The target is a DUF91 domain-containing protein from Archaea.

Target sequence: MIKAKLIKHDRYVKELVSLIRPNYDSISTHIFLSNNKRVIGEIDIVAEKNGKIDVFEVKCSYRIYKARQQLRKIKKYLDKPINNFFFYCGSANLLHLINI

Starting nanobody (VHH), numbered sequentially along the chain: QVQLQESGGGLVQPGGSLRLSCAASGSDISSYIMGWYRQAPGKQRELVAAINSRGDTLYADSVKGRFTISRDNAKNTVYLQMNSLKPEDTAVYYCTAILLFDGEQYWGQGTQVTVSS

Here is the predicted structure of the unmutated complex.
Amino acid sequence: MIKAKLIKHDRYVKELVSLIRPNYDSISTHIFLSNNKRVIGEIDIVAEKNGKIDVFEVKCSYRIYKARQQLRKIKKYLDKPINNFFFYCGSANLLHLINI
Amino acid sequence: QVQLQESGGGLVQPGGSLRLSCAASGSDISSYIMGWYRQAPGKQRELVAAINSRGDTLYADSVKGRFTISRDNAKNTVYLQMNSLKPEDTAVYYCTAILLFDGEQYWGQGTQVTVSS
């Protein structure tokens, strides 16, 4: 159950990365978010263009409020210029621009 | 700005085929992610297929092996070949064009596909 959900999540991440890759100069996945002392979260996808980044949160199900909470944490702690925040729901194949 | 016009929808029997076209105007679509979404009555709009500028594709599980998205950048047009159609494929099909970093997304007006005996 839990292992199958993680495999499905990683599949959705790989599929989305393959689709969006040409829109960006570089893409990284599973990036740790940290303060000065410890890891406080993980970013599913960081996509860079023109010195700015777009951030993508991927969920298997449509849990937009939880995704929004995680994106706010990323905004607070990531020390890089962020352009857009996105939420992708893999089971519904829905990509949302999130205003934070 | 990009304007999108779908065509090719209609009534077809189960097991039949249709080819949808999406003609773009206003801008060259070669750098856009192009896609087809569908919405059946009372249901959420769902992605059917998408294709990026390199030709990489993504398909909904429900259409894999039956539908094929393609693009012809010289004609500024995207296609959806739909084979082995089922009643559950009945929906309005929308073309979309997306530049993610720029935050641009455009939609067509939609074309009706009805699969019925």

All structures and binding effects here come from computation, not measurement.

## Candidate 1: R54E and D102Y

The binder's R54, in CDR2, rests against target P22, while D102, in CDR3, has no steady partner. R54E with D102Y yields a binder predicted to grip the target more firmly than the starting design.

E54 stays against P22 and forms a salt bridge with target R21, and Y102 packs against target K49. Reversing the charge near an arginine may help, as may laying a ring along a lysine's hydrocarbon stem. Both substitutions enter the working design.

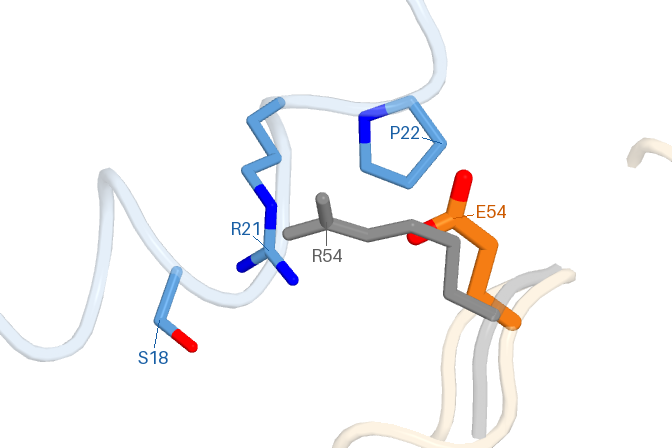
R54E beside target S18, R21 and P22, with the old side chain gray, the new one orange and target residues blue. Dashes in these pictures mark polar contacts in a single prediction; the discussion ignores those that don't recur across predictions.

## Candidate 2: N52F and L58F

In CDR2, N52 hydrogen-bonds to the backbone of target S18 and L19 and touches L19 and P22. The binder's L58 lies against target E15 and L19. On this prediction, N52F with L58F would make binding much weaker.

Both rings reach L19, and F58 also meets target N93, but the pose shifts. Despite new contacts elsewhere, binder I33 and A50 lose their hold on L19. Phenylalanine cannot replace asparagine's side-chain hydrogen bonds, which probably contributes. Neither substitution is kept.

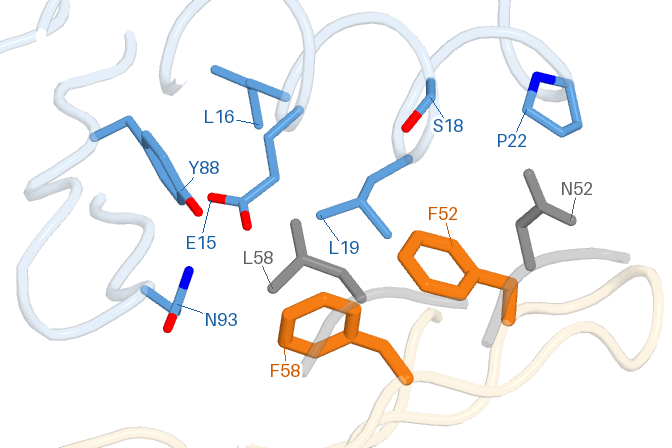
N52F and L58F near target E15, S18, L19, P22 and N93.

## Candidate 3: D56S, L100M and G103T

The binder's D56 forms a salt bridge with target R21. In CDR3, L100 packs against target I20, Y24 and F86, and G103 grazes target N84. Seemingly, the D56S, L100M and G103T variant's predicted affinity is higher than the working design's.

S56 gives up the salt bridge. M100 keeps leucine's packing partners and adds target N23, F56 and L95, though its backbone hydrogen bond to N84 is lost. T103 reaches target L97. Fuller coverage of this largely hydrophobic patch plausibly explains the gain, but no single substitution can take the credit. All three carry forward.

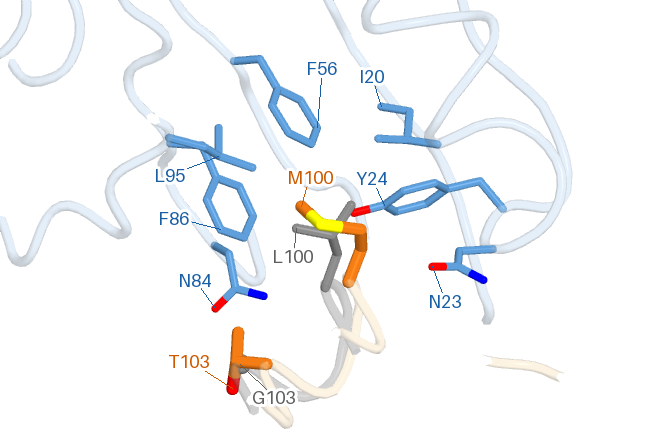
L100M and G103T with target I20, N23, Y24, F56, N84, F86 and L95.

## Candidate 4: L99Y

The binder's L99, in CDR3, only brushes target N23. After L99Y, the modelled binder likely binds about as before.

Y99 packs against N23, while the neighboring M100 stops doing so. One contact seems to be traded for another, and the working design retains L99.

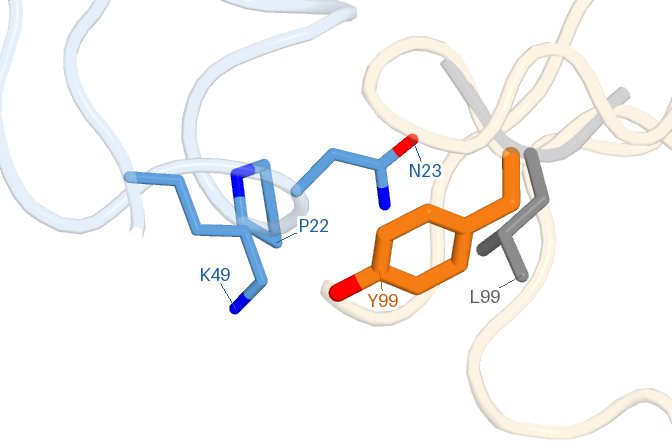
L99Y near target P22, N23 and K49.

## Candidate 5: L99T, M100H and Y102S

In the binder, L99 is at the edge of target N23, M100 fills the patch around target I20 and F86, and Y102 leans on target K49. The affinity predicted for L99T, M100H and Y102S together falls far below that of the working design.

The binder adopts a different pose. H100 meets target L6 and D44, S102 hydrogen-bonds to the backbone of target I40, and T99 has no steady contact. Making CDR3 more polar probably removes the packing that holds it at the original site. The set is discarded.

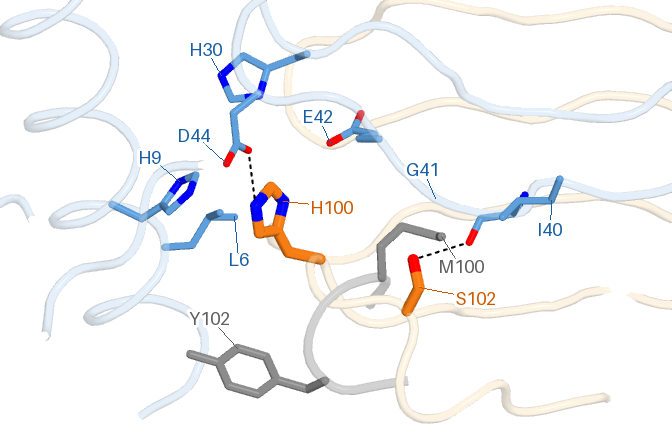
M100H and Y102S near target L6, I40 and D44, with the old binder laid onto the new pose.

## Candidate 6: S53L

The binder's S53, in CDR2, makes only glancing contact with target P22. S53L yields a binder expected to grip the target far less firmly than the working design.

L53 merely grazes target N23, so the contacts do not explain the loss. A bulkier residue might disturb the loop beside the hydrogen-bonding N52. Serine stays.

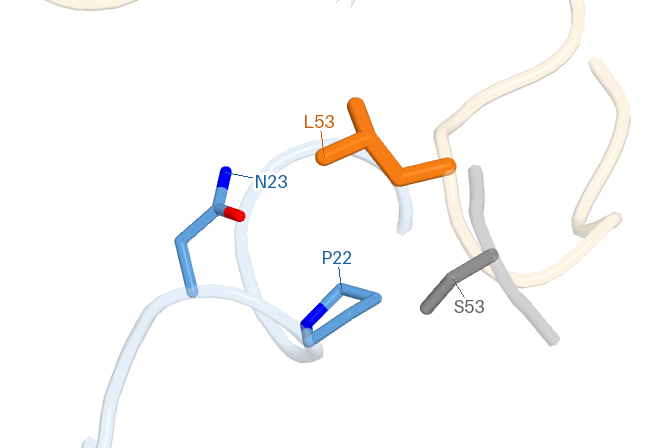
S53L beside target P22 and N23.

## Candidate 7: L58A, L99D and M100R

The binder's L58 covers target E15 and L19, L99 skims target N23, and M100 sits in the hydrophobic patch. On this prediction, L58A, L99D and M100R would together weaken binding greatly.

The binder docks differently, with A58 on target F32, D99 without a steady partner, and R100 against target L6 and salt-bridged to D10. Burying a charge in the original patch would be costly, and alanine offers less packing surface than leucine, so both may contribute. None is retained.

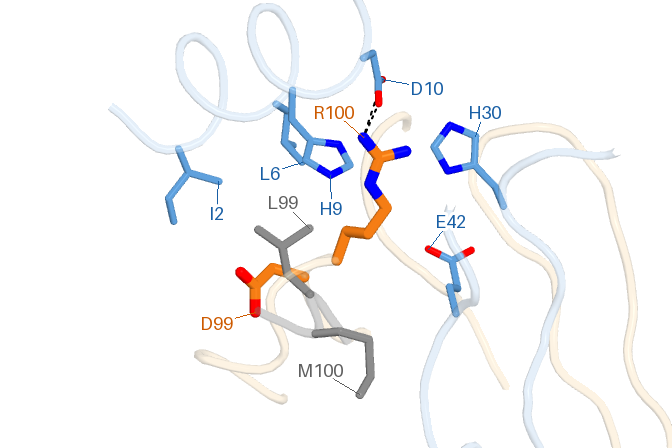
M100R and L99D near target L6, H9 and D10, with the old binder laid onto the new pose.

## Candidate 8: I51W and M100W

The binder's I51, in CDR2, hardly reaches target L19, whereas M100 contacts target I20, N23, Y24, F56, F86 and L95. The I51W and M100W variant's computed affinity appears much lower than the working design's.

W51 gets no better hold on L19. W100 keeps I20, F86, L95 and the backbone hydrogen bond to N23, but no longer packs on N23, Y24 or F56. A rigid indole may fit the patch less well than a flexible methionine, though W51 could also be responsible. Both are dropped.

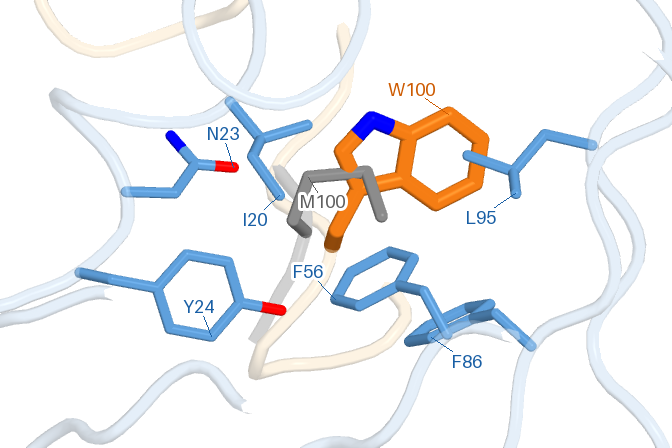
M100W among target I20, N23, Y24, F56, F86 and L95.

## Candidate 9: S56R

The binder's S56 lightly touches target S18 and L19. After S56R, the binder is predicted to bind about as tightly as before.

The modelled pose is different, however, with R56 hydrogen-bonding to the backbone of target T29 and packing on I31. A similar outcome from another pose says little about arginine's fit at the original site. The working design keeps S56.

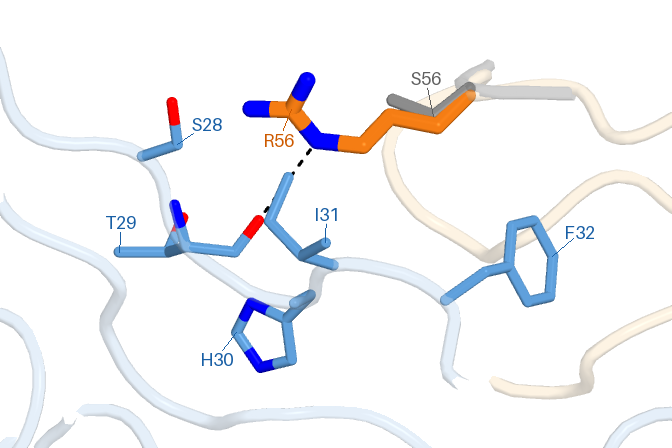
S56R near target T29 and I31, with the old binder laid onto the new pose.

## Candidate 10: Y102F

The binder's Y102 packs against target K49. The predicted affinity conferred by Y102F exceeds that of the working design.

F102 keeps that contact, suggesting that the ring suffices without its hydroxyl. Elsewhere, the backbone of binder S31 gains a hydrogen bond to target N23, while binder L47 loses a backbone hydrogen bond with target N93, L58 leaves target L19, and D61 loses a salt bridge with target R11. These mixed changes give no clear reason for the gain. F102 joins the working design.

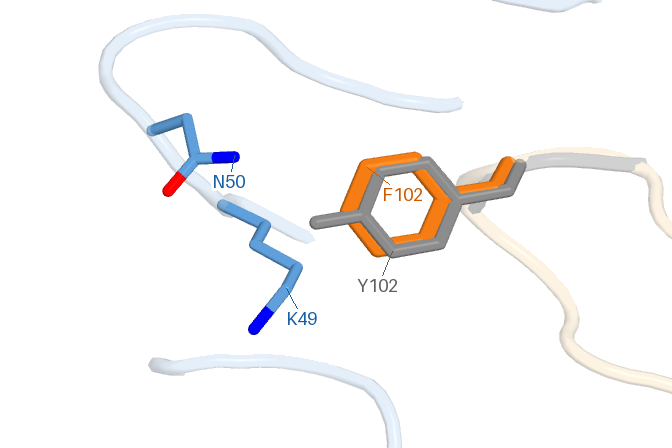
Y102F beside target K49 and N50.

## Candidate 11: N52F and L99N

The binder's N52 hydrogen-bonds to the backbone of target S18 and L19, and L99 lies just within reach of target N23. N52F with L99N yields a binder predicted to hold the target far less firmly than the working design.

No reliable pose emerges, so new contacts cannot be assigned. N52F also appears in candidate 2, which points toward the lost hydrogen bonds as a cause, although it is never tested alone. The pair is set aside.

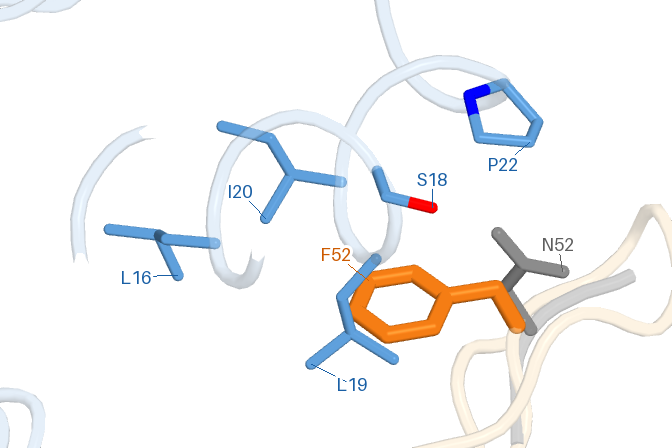
N52F near target S18, L19 and P22, with the variant laid onto the earlier design's pose.

## Candidate 12: A50L, S56N and F102G

The binder's A50 packs against target L19, S56 grazes target S18 and L19, and F102 rests on target K49. On this prediction, A50L, S56N and F102G would make binding far weaker.

L50 and N56 touch the same residues as their predecessors, but G102 loses K49 and binder L58 loses target E15. Removing the ring is a plausible cause, as is crowding at position 50. The working design is unchanged.

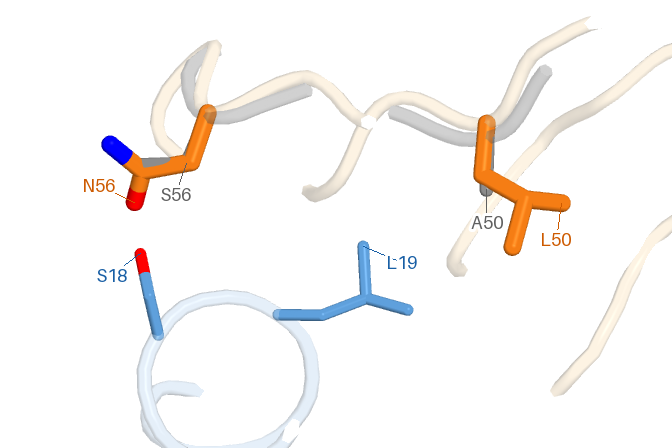
A50L and S56N beside target S18 and L19.

## Candidate 13: F101H and F102Q

In CDR3, F101 packs against target Y24, K49, K52 and N83, and its backbone hydrogen-bonds to N83 and N84. The adjacent F102 also meets K49. Seemingly, the F101H and F102Q variant's modelled affinity is far below the working design's.

H101 retains only Y24, K49 and the bond to N84, and Q102 has no steady contact. A new salt bridge from binder K64 to target E15 does not compensate. This lysine-lined surface appears to prefer nonpolar rings, and both phenylalanines stay.

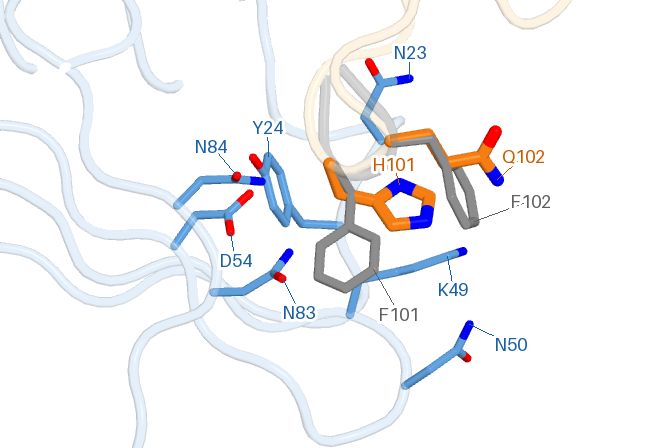
F101H and F102Q near target Y24, K49, N83 and N84.

## Candidate 14: M100L, F102D and T103G

The binder's M100 occupies the hydrophobic patch, F102 touches target K49, and T103 touches target L97. After M100L, F102D and T103G, which restore the starting CDR3, the binder likely binds much more loosely, according to the prediction.

L100 no longer packs on target N23, F56 or L95, and K49 and L97 lose these partners too. Binder S31 also loses its hydrogen bond to N23. Even an aspartate finds no steady contact with K49. The three CDR3 substitutions thus appear to matter as a group, and they remain.

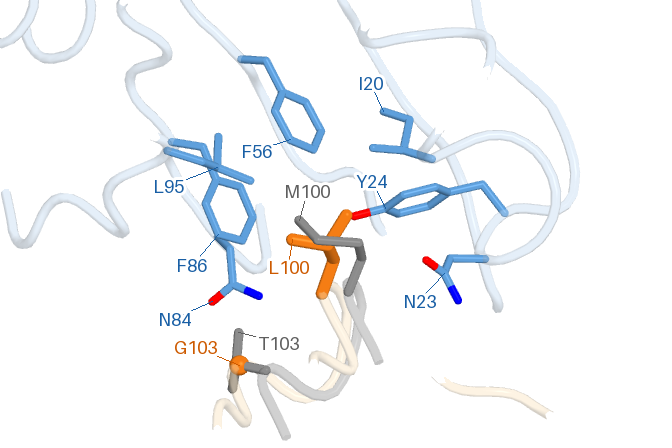
M100L and T103G with target I20, N23, Y24, F56, N84, F86 and L95.

## Candidate 15: A50L and S53T

The binder's A50 sits against target L19, and S53 brushes target P22. The computed affinity conferred by A50L with S53T trails that of the working design by a wide margin.

Both new residues keep the same partners. Although binder F101 gains target D54, binder I33 loses target I20, and the backbones of S31 and M100 lose their hydrogen bonds to target N23. Extra bulk may push the surfaces apart, consistent with candidates 6 and 12. Neither substitution is adopted.

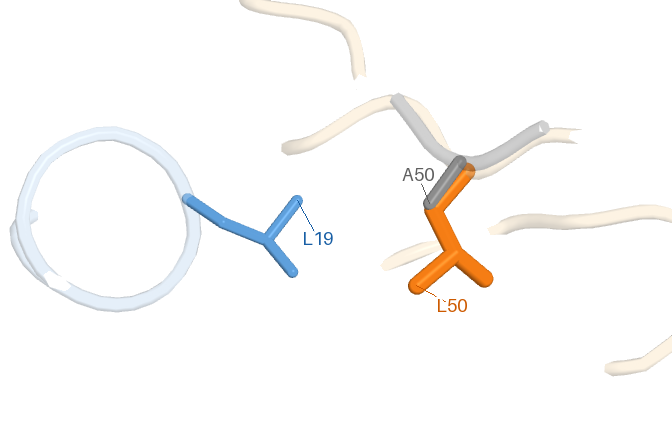
A50L beside target L19.

## Candidate 16: I51F and F101Y

The binder's I51 scarcely contacts target L19, while F101 nestles among target Y24, K49, K52 and N83. I51F with F101Y yields a binder expected to grip the target much less firmly than the working design.

The pose shifts, and neither new residue has a steady contact. The added hydroxyl may not fit at 101, or a ring at 51 may distort CDR2. Both are left out.

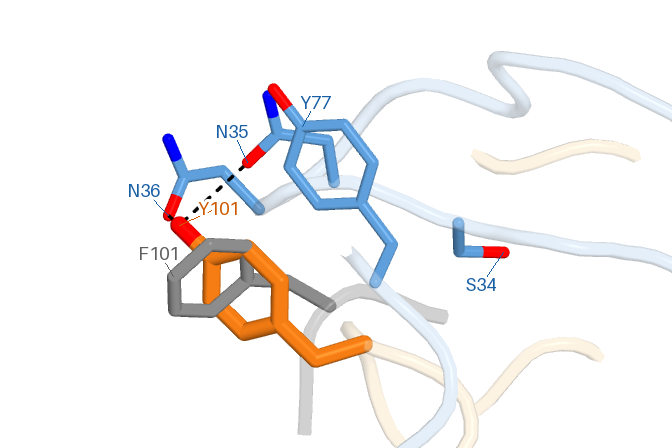
F101Y with target S34, N35, N36 and Y77, with the old binder laid onto the new pose.

## What the predictions favor

The best design is candidate 10, carrying R54E, D56S, L100M, D102F and G103T. It is predicted to bind far more tightly than the starting design, with a confidently modelled interface.

Final sequence: QVQLQESGGGLVQPGGSLRLSCAASGSDISSYIMGWYRQAPGKQRELVAAINSEGSTLYADSVKGRFTISRDNAKNTVYLQMNSLKPEDTAVYYCTAILMFFTEQYWGQGTQVTVSS

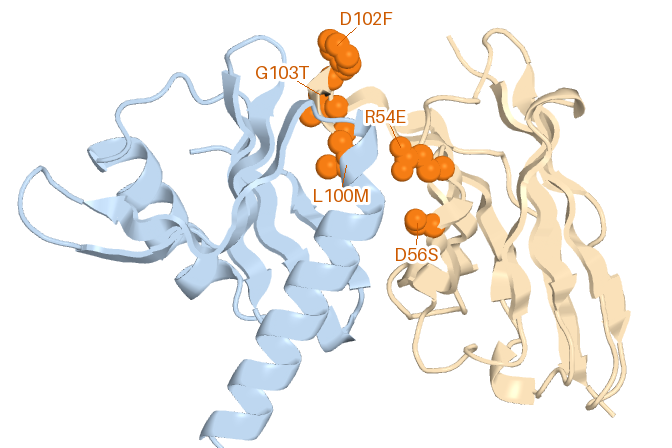
The whole final complex, with the target pale blue, the binder pale orange and side chains that differ from the start as orange spheres.

The predictions favor a CDR3 that presents nonpolar surface: flexible methionine at 100 for target I20, Y24, F56, F86 and L95, phenylalanine at 101 among Y24, K49, K52 and N83, and another phenylalanine at 102 against K49. Threonine at 103 extends the contact to target L97.

Along the target helix bearing S18 and L19, they favor binder N52 for backbone hydrogen bonds, small residues at 50 and 53, and aliphatic packing from I33 and L58. E54 rests on target P22, though its salt bridge to R21 is absent from the final model.

They argue against extra bulk at binder positions 50 to 53, polar or charged replacements at 100 to 102, and tryptophan at 100. Most of these cautions come from combined substitutions, with S53L alone isolating a large predicted loss.